# A helical minibinder against a flavin mononucleotide-binding protein

A tyrosine on one of the target's strands marks this site, its ring part of a largely hydrophobic surface bordered by a helix and several loops. The target is a flavin mononucleotide-binding protein, and the binder has 89 residues in three helices.

Target sequence: MTDLTTSAIERVLRNNYLGHLAYLWQGKPYLIPITYYFDPADNTIVSYTSDGHKINAMRNNNSVTVQVEEIQSMFNWESAMVHGTFEELEGNIAKQKLHLFTEGVKSIIRRKERREVEFINEFSSKLYERGNPIVYQVKILEISGKRRET

Starting binder: NKKIEKAFKIIEKALDIIIELLDNPDLTPEQKREYKRQLEKYQDEVERLIEEAEEEDDEDNEGDIRELRILMQMVRGLMNFVFRDDDDQ

The predicted pose of the binder on its target:
């Protein structure tokens, strides 16, 4: 295994819209799947949620991690990790960022090269369908990445 | 798998509509309701395609089916956002 360069980490972030978000609540880590958009202009990761527990946790402690991966096999994969801070967005900024998010995901789907990504999503997503969503971003503080290739 | 490919294309069309709604805040309530009905039909069709793909019981499809389910949840979340001011209950 070797470290990814910054450009390789950003490529992994740019080419994907699925990842995992880690956040803290009462000293315990939580890890859930998310959809996201990497905004290189602002150095942020944009997402949304209507999950009240996640929202309350991130308002209480804004330290979060996002992990994104590309896995072709056990011997050929890349993984990017982002540490940053949660920021809730409102008004026109939220709409602007949500537009970027939606365009970004559409663009990735159109490229026709998708990688298999396994998520534990069915239980969590079903439980959160009622709330009004918020748009948020992660202000990126640190990035790192690993790869395996044979 | 043609069902999976069709489902991804329908999601793409749904995202086109979401973008249209975000870009055009001056749409009439009737125009917004028509877009909402169209998005709901797309969600039903994707759900049907997912169920048909699951009935094939092909392990090669499992990753794509999970991705489609995540994208369906994404589209629903986007709909909740763009229609949040509409009390059409």
């Amino acid at each position: 295994m070797t470290d990814l360069t910054t450009s390789a980490i950003e490529r992994v972030l740019r080419n994907n819209y699925l990842g995992h978000l880690a956040y803290l609540w009462q000293g315990k880590p939580y890890l859930i799947p998310i959809t996201y958009y990497f905004d290189p202009a602002d150095n942020t990761i944009v997402s949304y949620t209507s999950d009240g527990h996640k929202i309350n946790a991130m308002r209480n402690n804004n330290s979060v991690t996002v992990q994104v991966e590309e896995i072709q096999s056990m011997f050929n994969w890349e993984s990017a990790m982002v540490h940053g801070t949660f920021e809730e967005l409102e008004g026109n900024i939220a709409k602007q960022k949500l537009h970027l998010f939606t365009e970004g995901v559409k663009s990735i789907i159109r490229r026709k090269e998708r990688r298999e990504v396994e998520f534990i999503n069915e239980f969590s997503s079903k439980l959160y369908e009622r709330g009004n969503p918020i748009v948020y971003q992660v202000k990126i503080l640190e990035i790192s990445g690993k790869r395996r290739e044979t | 798998n043609k069902k999976i490919e069709k489902a991804f294309k329908i999601i793409e069309k749904a995202l086109d509509i979401i973008i249209e709604l975000l870009d055009n805040p001056d749409l009439t309530p009737e125009q917004k309701r028509e877009y909402k009905r169209q998005l709901e039909k797309y969600q039903d069709e994707v759900e049907r395609l997912i169920e048909e793909a699951e009935e094939e019981d092909d392990e090669d499809n499992e990753g794509d089916i999970r991705e489609l389910r995540i994208l369906m949840q994404m589209v629903r979340g986007l709909m909740n956002f763009v229609f949040r001011d509409d009390d059409d209950q």

That tyrosine is Tyr48, and the binder's helix 3 meets it through Met74. The binder's helix 1 lies along the target's helix, from His99 to Arg110. All structures here are computed, and effects on binding are inferred from those models rather than measured. Each candidate mutates the best design so far and is compared with it.

## The early turns of helices 1 and 3

What does R66Q do near the start of helix 3?

Prediction: The candidate comes out ahead. The binder's Arg66 has no lasting contact with the target, whereas Gln66 rests against the target's Asn121. The binder also shifts, bringing its Leu22 onto the target's Leu98. A shorter, neutral side chain may sit more easily beside this loop, though the repositioning could matter as much. R66Q is carried forward.

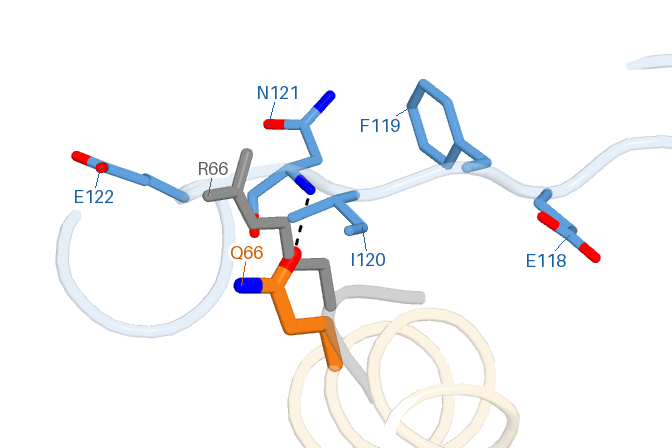
R66Q beside target residues Glu118 to Glu122, with the old side chain in gray, the new one in orange and the target in blue. The close-ups each come from a single predicted structure, whose polar contacts are dashed; the description keeps to bonds found in a majority of the models.

How does E12V fare on helix 1?

Prediction: It is a predicted gain. The binder's Glu12 touches the target's Ile109 and forms a salt bridge with Arg110, but also lies near the like-charged Glu113. Val12 lies against the target's Lys106 and Ile109, and the binder shifts again. Shedding the repulsion and offering a nonpolar surface plausibly outweighs the lost salt bridge. E12V is kept.

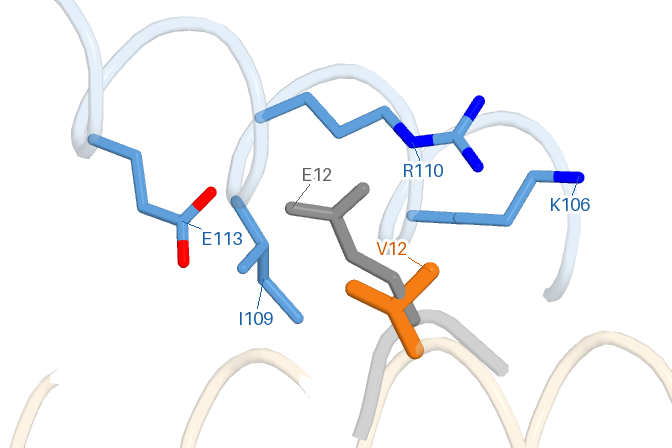
E12V with the target's Lys106, Ile109, Arg110 and Glu113.

Does R69K, on helix 3, make a difference?

Prediction: The result is essentially level. Neither arginine nor lysine holds a steady contact with the target in this comparison, and the positive charge is preserved. Arg69 stays.

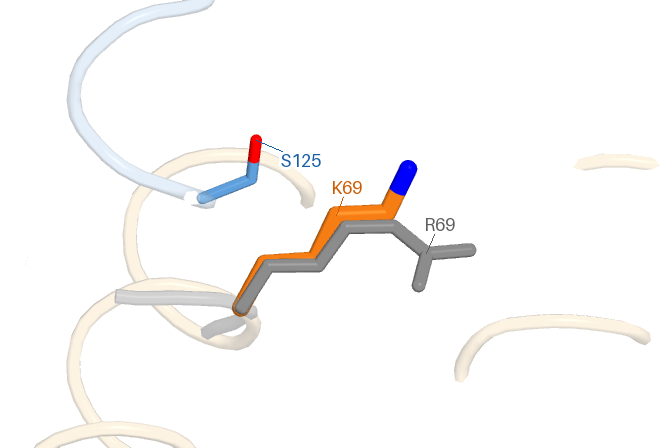
R69K near the target's Ser125.

## Facing the target's helix and strands

What happens with I19L+L78A, one mutation each on helices 1 and 3?

Prediction: The pair comes out behind. The binder's Leu19 keeps the isoleucine's contacts with the target's His99, Thr102 and Glu103 and adds Lys106. Leu78 lies against the target's Leu98 and Phe101, while Ala78 only grazes Tyr48 and Leu98. The binder shifts, and its Ile70 leaves the target's Phe123 and Leu127. Lost hydrophobic bulk at 78 is a likely cause, but this candidate cannot separate the two mutations. Neither is kept.

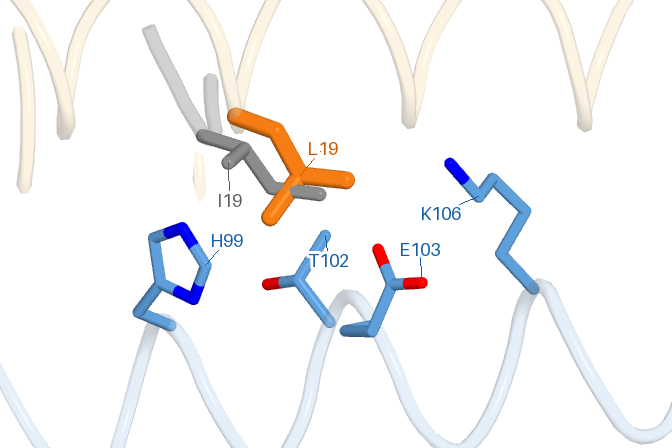
I19L with the target's His99, Thr102, Glu103 and Lys106.

What about R76H+G77F, neighbors on helix 3?

Prediction: Together they are expected to help. The binder's Arg76 only brushes the target's Tyr128, while His76 settles against it. Gly77 scarcely reaches the target's Tyr48 and Pro133, whereas Phe77 contacts both, along with Thr49, Leu98 and Ile134. A ring filling the space left by glycine is an appealing explanation, and replacing glycine may also steady the helix, but neither mutation is tested alone. Both are carried forward.

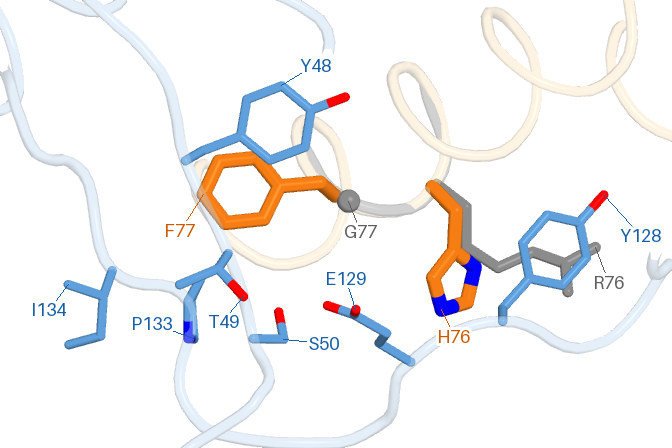
R76H+G77F among target residues including Tyr48, Thr49, Tyr128, Pro133 and Ile134.

How does F81I fare, a turn further along?

Prediction: This is a predicted loss. The binder's Phe81 spans the target's Lys95, Leu98, Pro133 and Val135, but Ile81 reaches only Leu98 and Pro133. The binder's Phe77 also loses touch with the target's Leu98 and Ile134. Isoleucine is hydrophobic, yet apparently too short to cover this patch as a ring does. Phe81 remains.

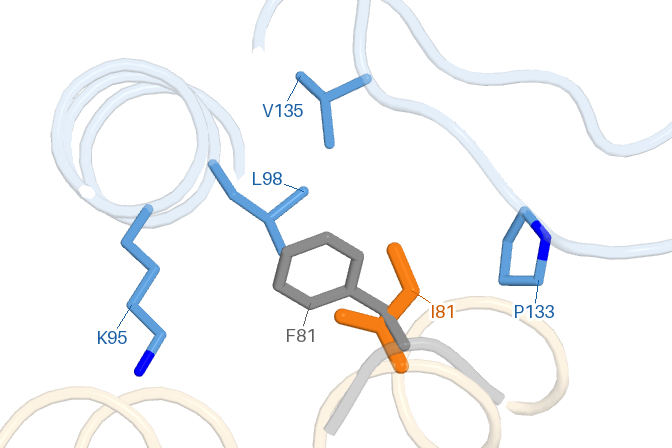
F81I with the target's Lys95, Leu98, Pro133 and Val135.

What does I19L do on its own?

Prediction: It makes no appreciable difference. Both side chains touch the target's His99, Thr102, Glu103 and Lys106, so either shape seems to suit. This points toward L78A as the cause of the earlier loss, although the design has changed since then. Ile19 is retained.

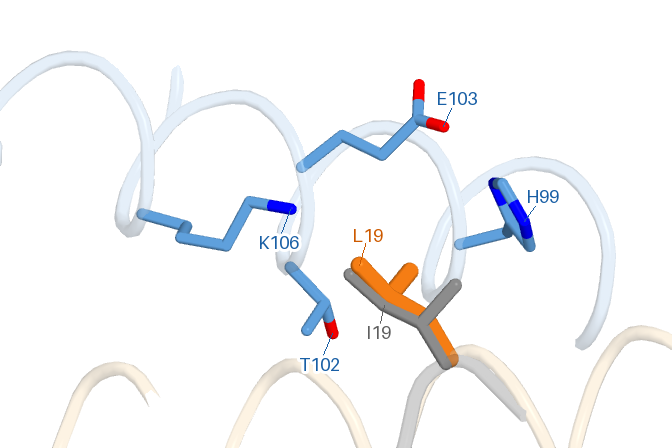
I19L alone, facing the target's His99, Thr102, Glu103 and Lys106.

## Along helix 3 and across to helix 1

What follows from Q66W+Q73W on helix 3?

Prediction: The candidate falls far behind. The binder's Gln66 by now rests on the target's Phe119 and Ser124, while Trp66 only skims Phe119, Ile120 and Asn121. Gln73 contacts the target's Phe123 and Tyr128, and Trp73 trades Tyr128 for Ser125. The binder's Phe77 also loses the target's Thr49 and Ile134. The bulky rings may keep the helix from seating well, though the blame cannot be divided. Both glutamines stay.

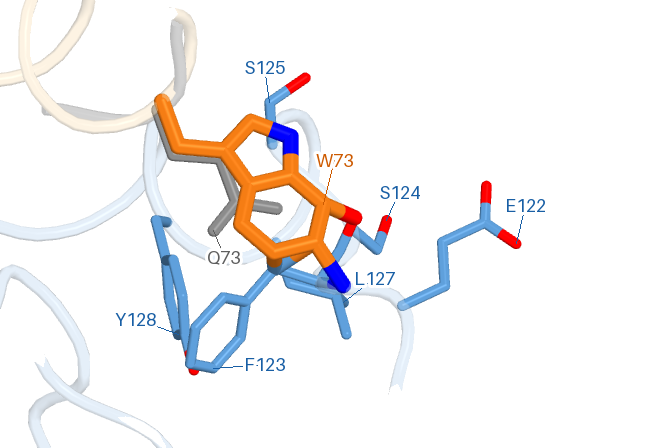
Q73W beside target residues including Phe123, Ser125 and Tyr128.

What is the effect of L78E, which puts a charge on helix 3?

Prediction: The outcome is about even. The binder's Leu78 now touches only the target's Leu98. Glu78 keeps that contact and adds a hydrogen bond to the target's Thr102, which may offset the cost of bringing a charge near hydrophobic residues. Leu78 is kept.

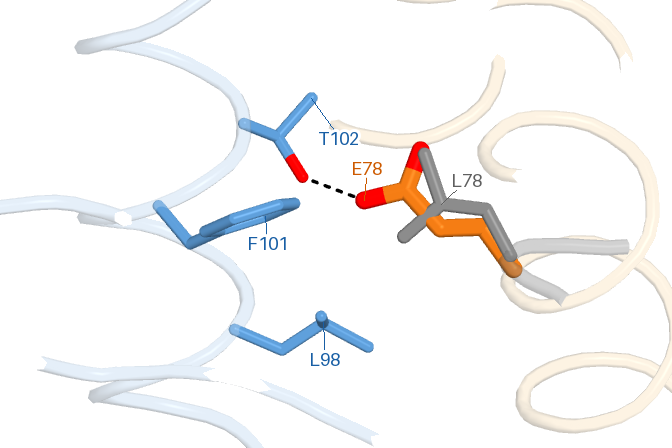
L78E with the target's Leu98, Phe101 and Thr102.

How does D16M+L78M fare, with a methionine on each of helices 1 and 3?

Prediction: It is a large predicted loss. The binder's Asp16 forms salt bridges with the target's Lys106 and Arg110, which the uncharged Met16 hardly reaches. At 78, methionine leaves the target's Leu98 for Phe101 and Thr102. Since position 78 tolerates glutamate, the missing salt bridges are the likelier cause, but the move away from Leu98 could contribute. Neither mutation is adopted.

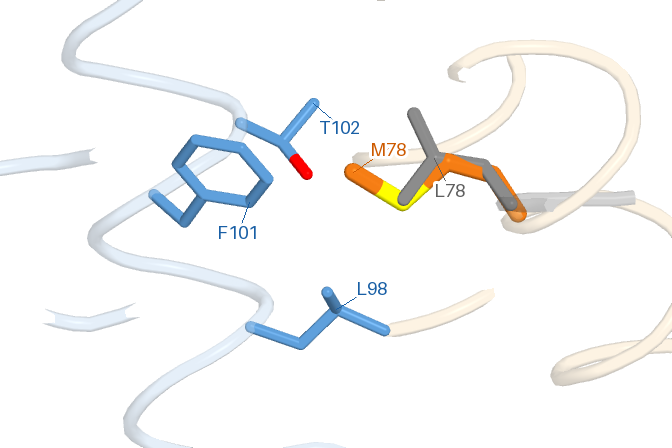
L78M with the target's Leu98, Phe101 and Thr102.

## The rim and the target's loops

What does E67T do, early in helix 3?

Prediction: Little changes overall. The binder's Glu67 lies against the target's Tyr17 and Leu18, with a hydrogen bond to Tyr17 and a salt bridge to Arg115. Thr67 keeps the packing and loses both polar links, which suggests they add little, perhaps because water competes for them. Glu67 stays.

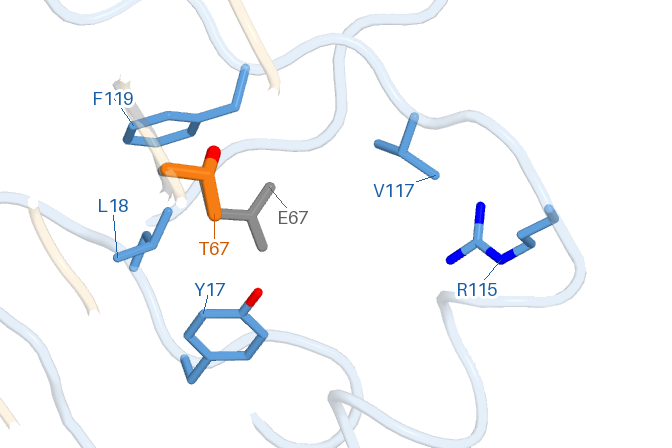
E67T near the target's Tyr17, Leu18 and Arg115.

And E5W, near the start of helix 1?

Prediction: It is expected neither to help nor to hurt. The binder's Glu5 has no consistent partner, and Trp5 merely brushes the target's Glu113. A large ring seems to offer little with so little surface in reach. E5W is set aside.

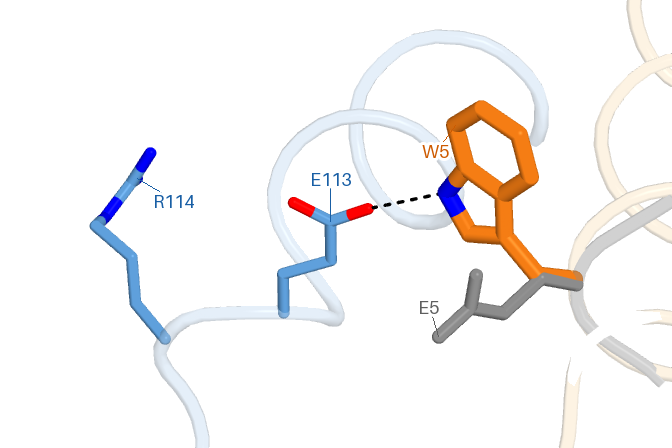
E5W near the target's Glu113 and Arg114.

What comes of Q73N+F81Y on helix 3?

Prediction: The pair comes out roughly level. The shorter Asn73 keeps the target's Tyr128 but loses Phe123. Tyr81 gives up the target's Lys95 while holding Leu98, Pro133 and Val135, the last of which isoleucine misses. That fits a preference for an aromatic ring at 81, although the two mutations could mask each other. Neither is carried forward.

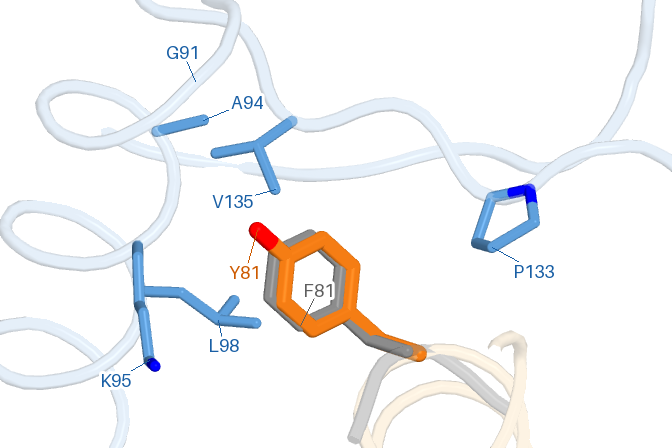
F81Y among target residues including Lys95, Leu98, Pro133 and Val135.

Does E51V, on helix 2, matter?

Prediction: There is no clear gain or loss. The binder's Glu51 forms a salt bridge with the target's Lys126, and Val51 makes no lasting contact. This peripheral charge pair appears dispensable. Glu51 is left in place.

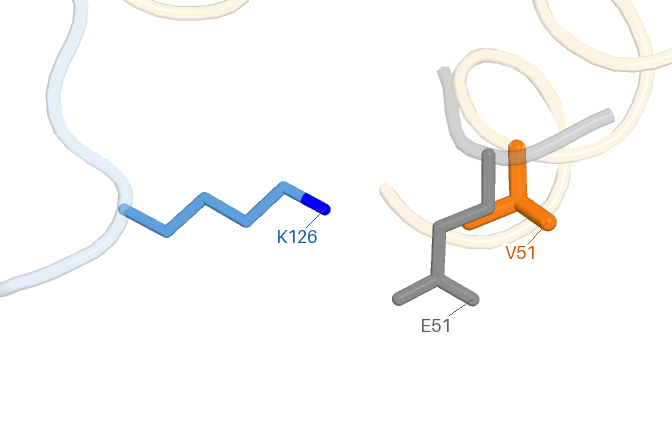
E51V near the target's Lys126.

How does I70W fare on helix 3?

Prediction: It runs even with the best design so far. The binder's Ile70 touches the target's Leu18 and Phe123, while Trp70 touches Leu18 and Pro33. There is apparently room for the ring, but it only swaps one hydrophobic partner for another. Ile70 remains.

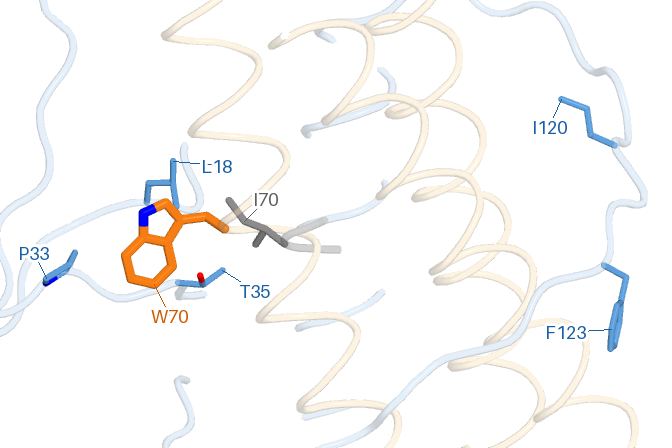
I70W among target residues including Leu18, Pro33 and Phe123.

What does L15T do on helix 1?

Prediction: The design holds about steady. Leucine and threonine both contact the target's Thr102 and Lys106, so a smaller, partly polar side chain seems sufficient. The binder's Gln66 loses the target's Phe119, as it does in several other level candidates, suggesting that this contact counts for little. Leu15 stays.

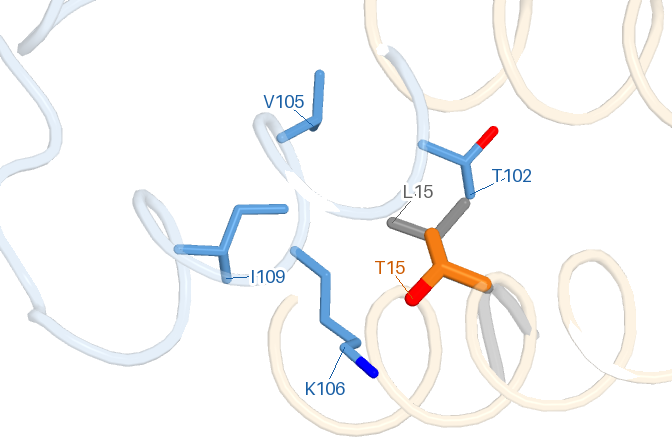
L15T with the target's Thr102, Val105, Lys106 and Ile109.

## The whole interface

The best design overall carries E12V+R66Q+R76H+G77F. It comes out far ahead of the starting binder in the prediction, and its interface is modelled with confidence.

Final binder: NKKIEKAFKIIVKALDIIIELLDNPDLTPEQKREYKRQLEKYQDEVERLIEEAEEEDDEDNEGDIQELRILMQMVHFLMNFVFRDDDDQ

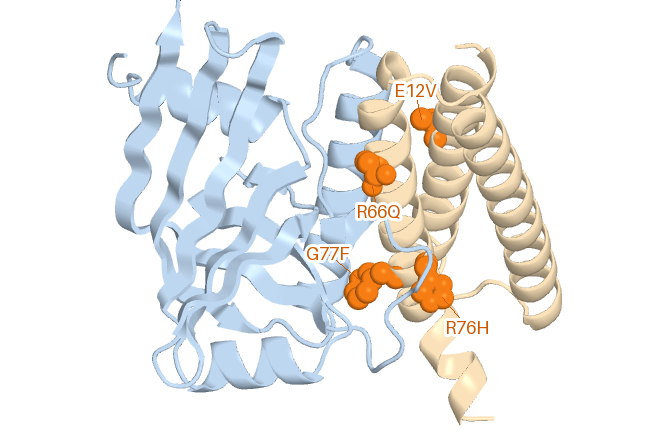
The final complex, with the target in pale blue, the binder in pale orange and the side chains that differ from the start as orange spheres.

The predictions favor a hydrophobic face on helix 3. The binder's Met74, never varied, covers the target's Tyr48, Phe101 and Val105. Phe77 lies between the target's Tyr48, Leu98 and Pro133, and is favored jointly with His76 against Tyr128. Position 81 appears to need an aromatic ring that reaches the target's Val135. Position 78 accepts leucine or glutamate, both of which touch the target's Leu98, while the candidates containing alanine or methionine there fall behind.

On helix 1, the predictions favor a small nonpolar residue at 12, near the target's Ile109, and probably an acid at 16, facing Lys106 and Arg110. Beside the target's loops, they prefer glutamine to arginine at binder position 66. Binder positions 5, 15, 19, 51, 67, 69 and 70 tolerate the substitutions tried without a predicted gain.

The choices to avoid, as far as the models show, are an acid at 12 near the target's Glu113, isoleucine at 81, paired tryptophans at 66 and 73, and paired methionines at 16 and 78.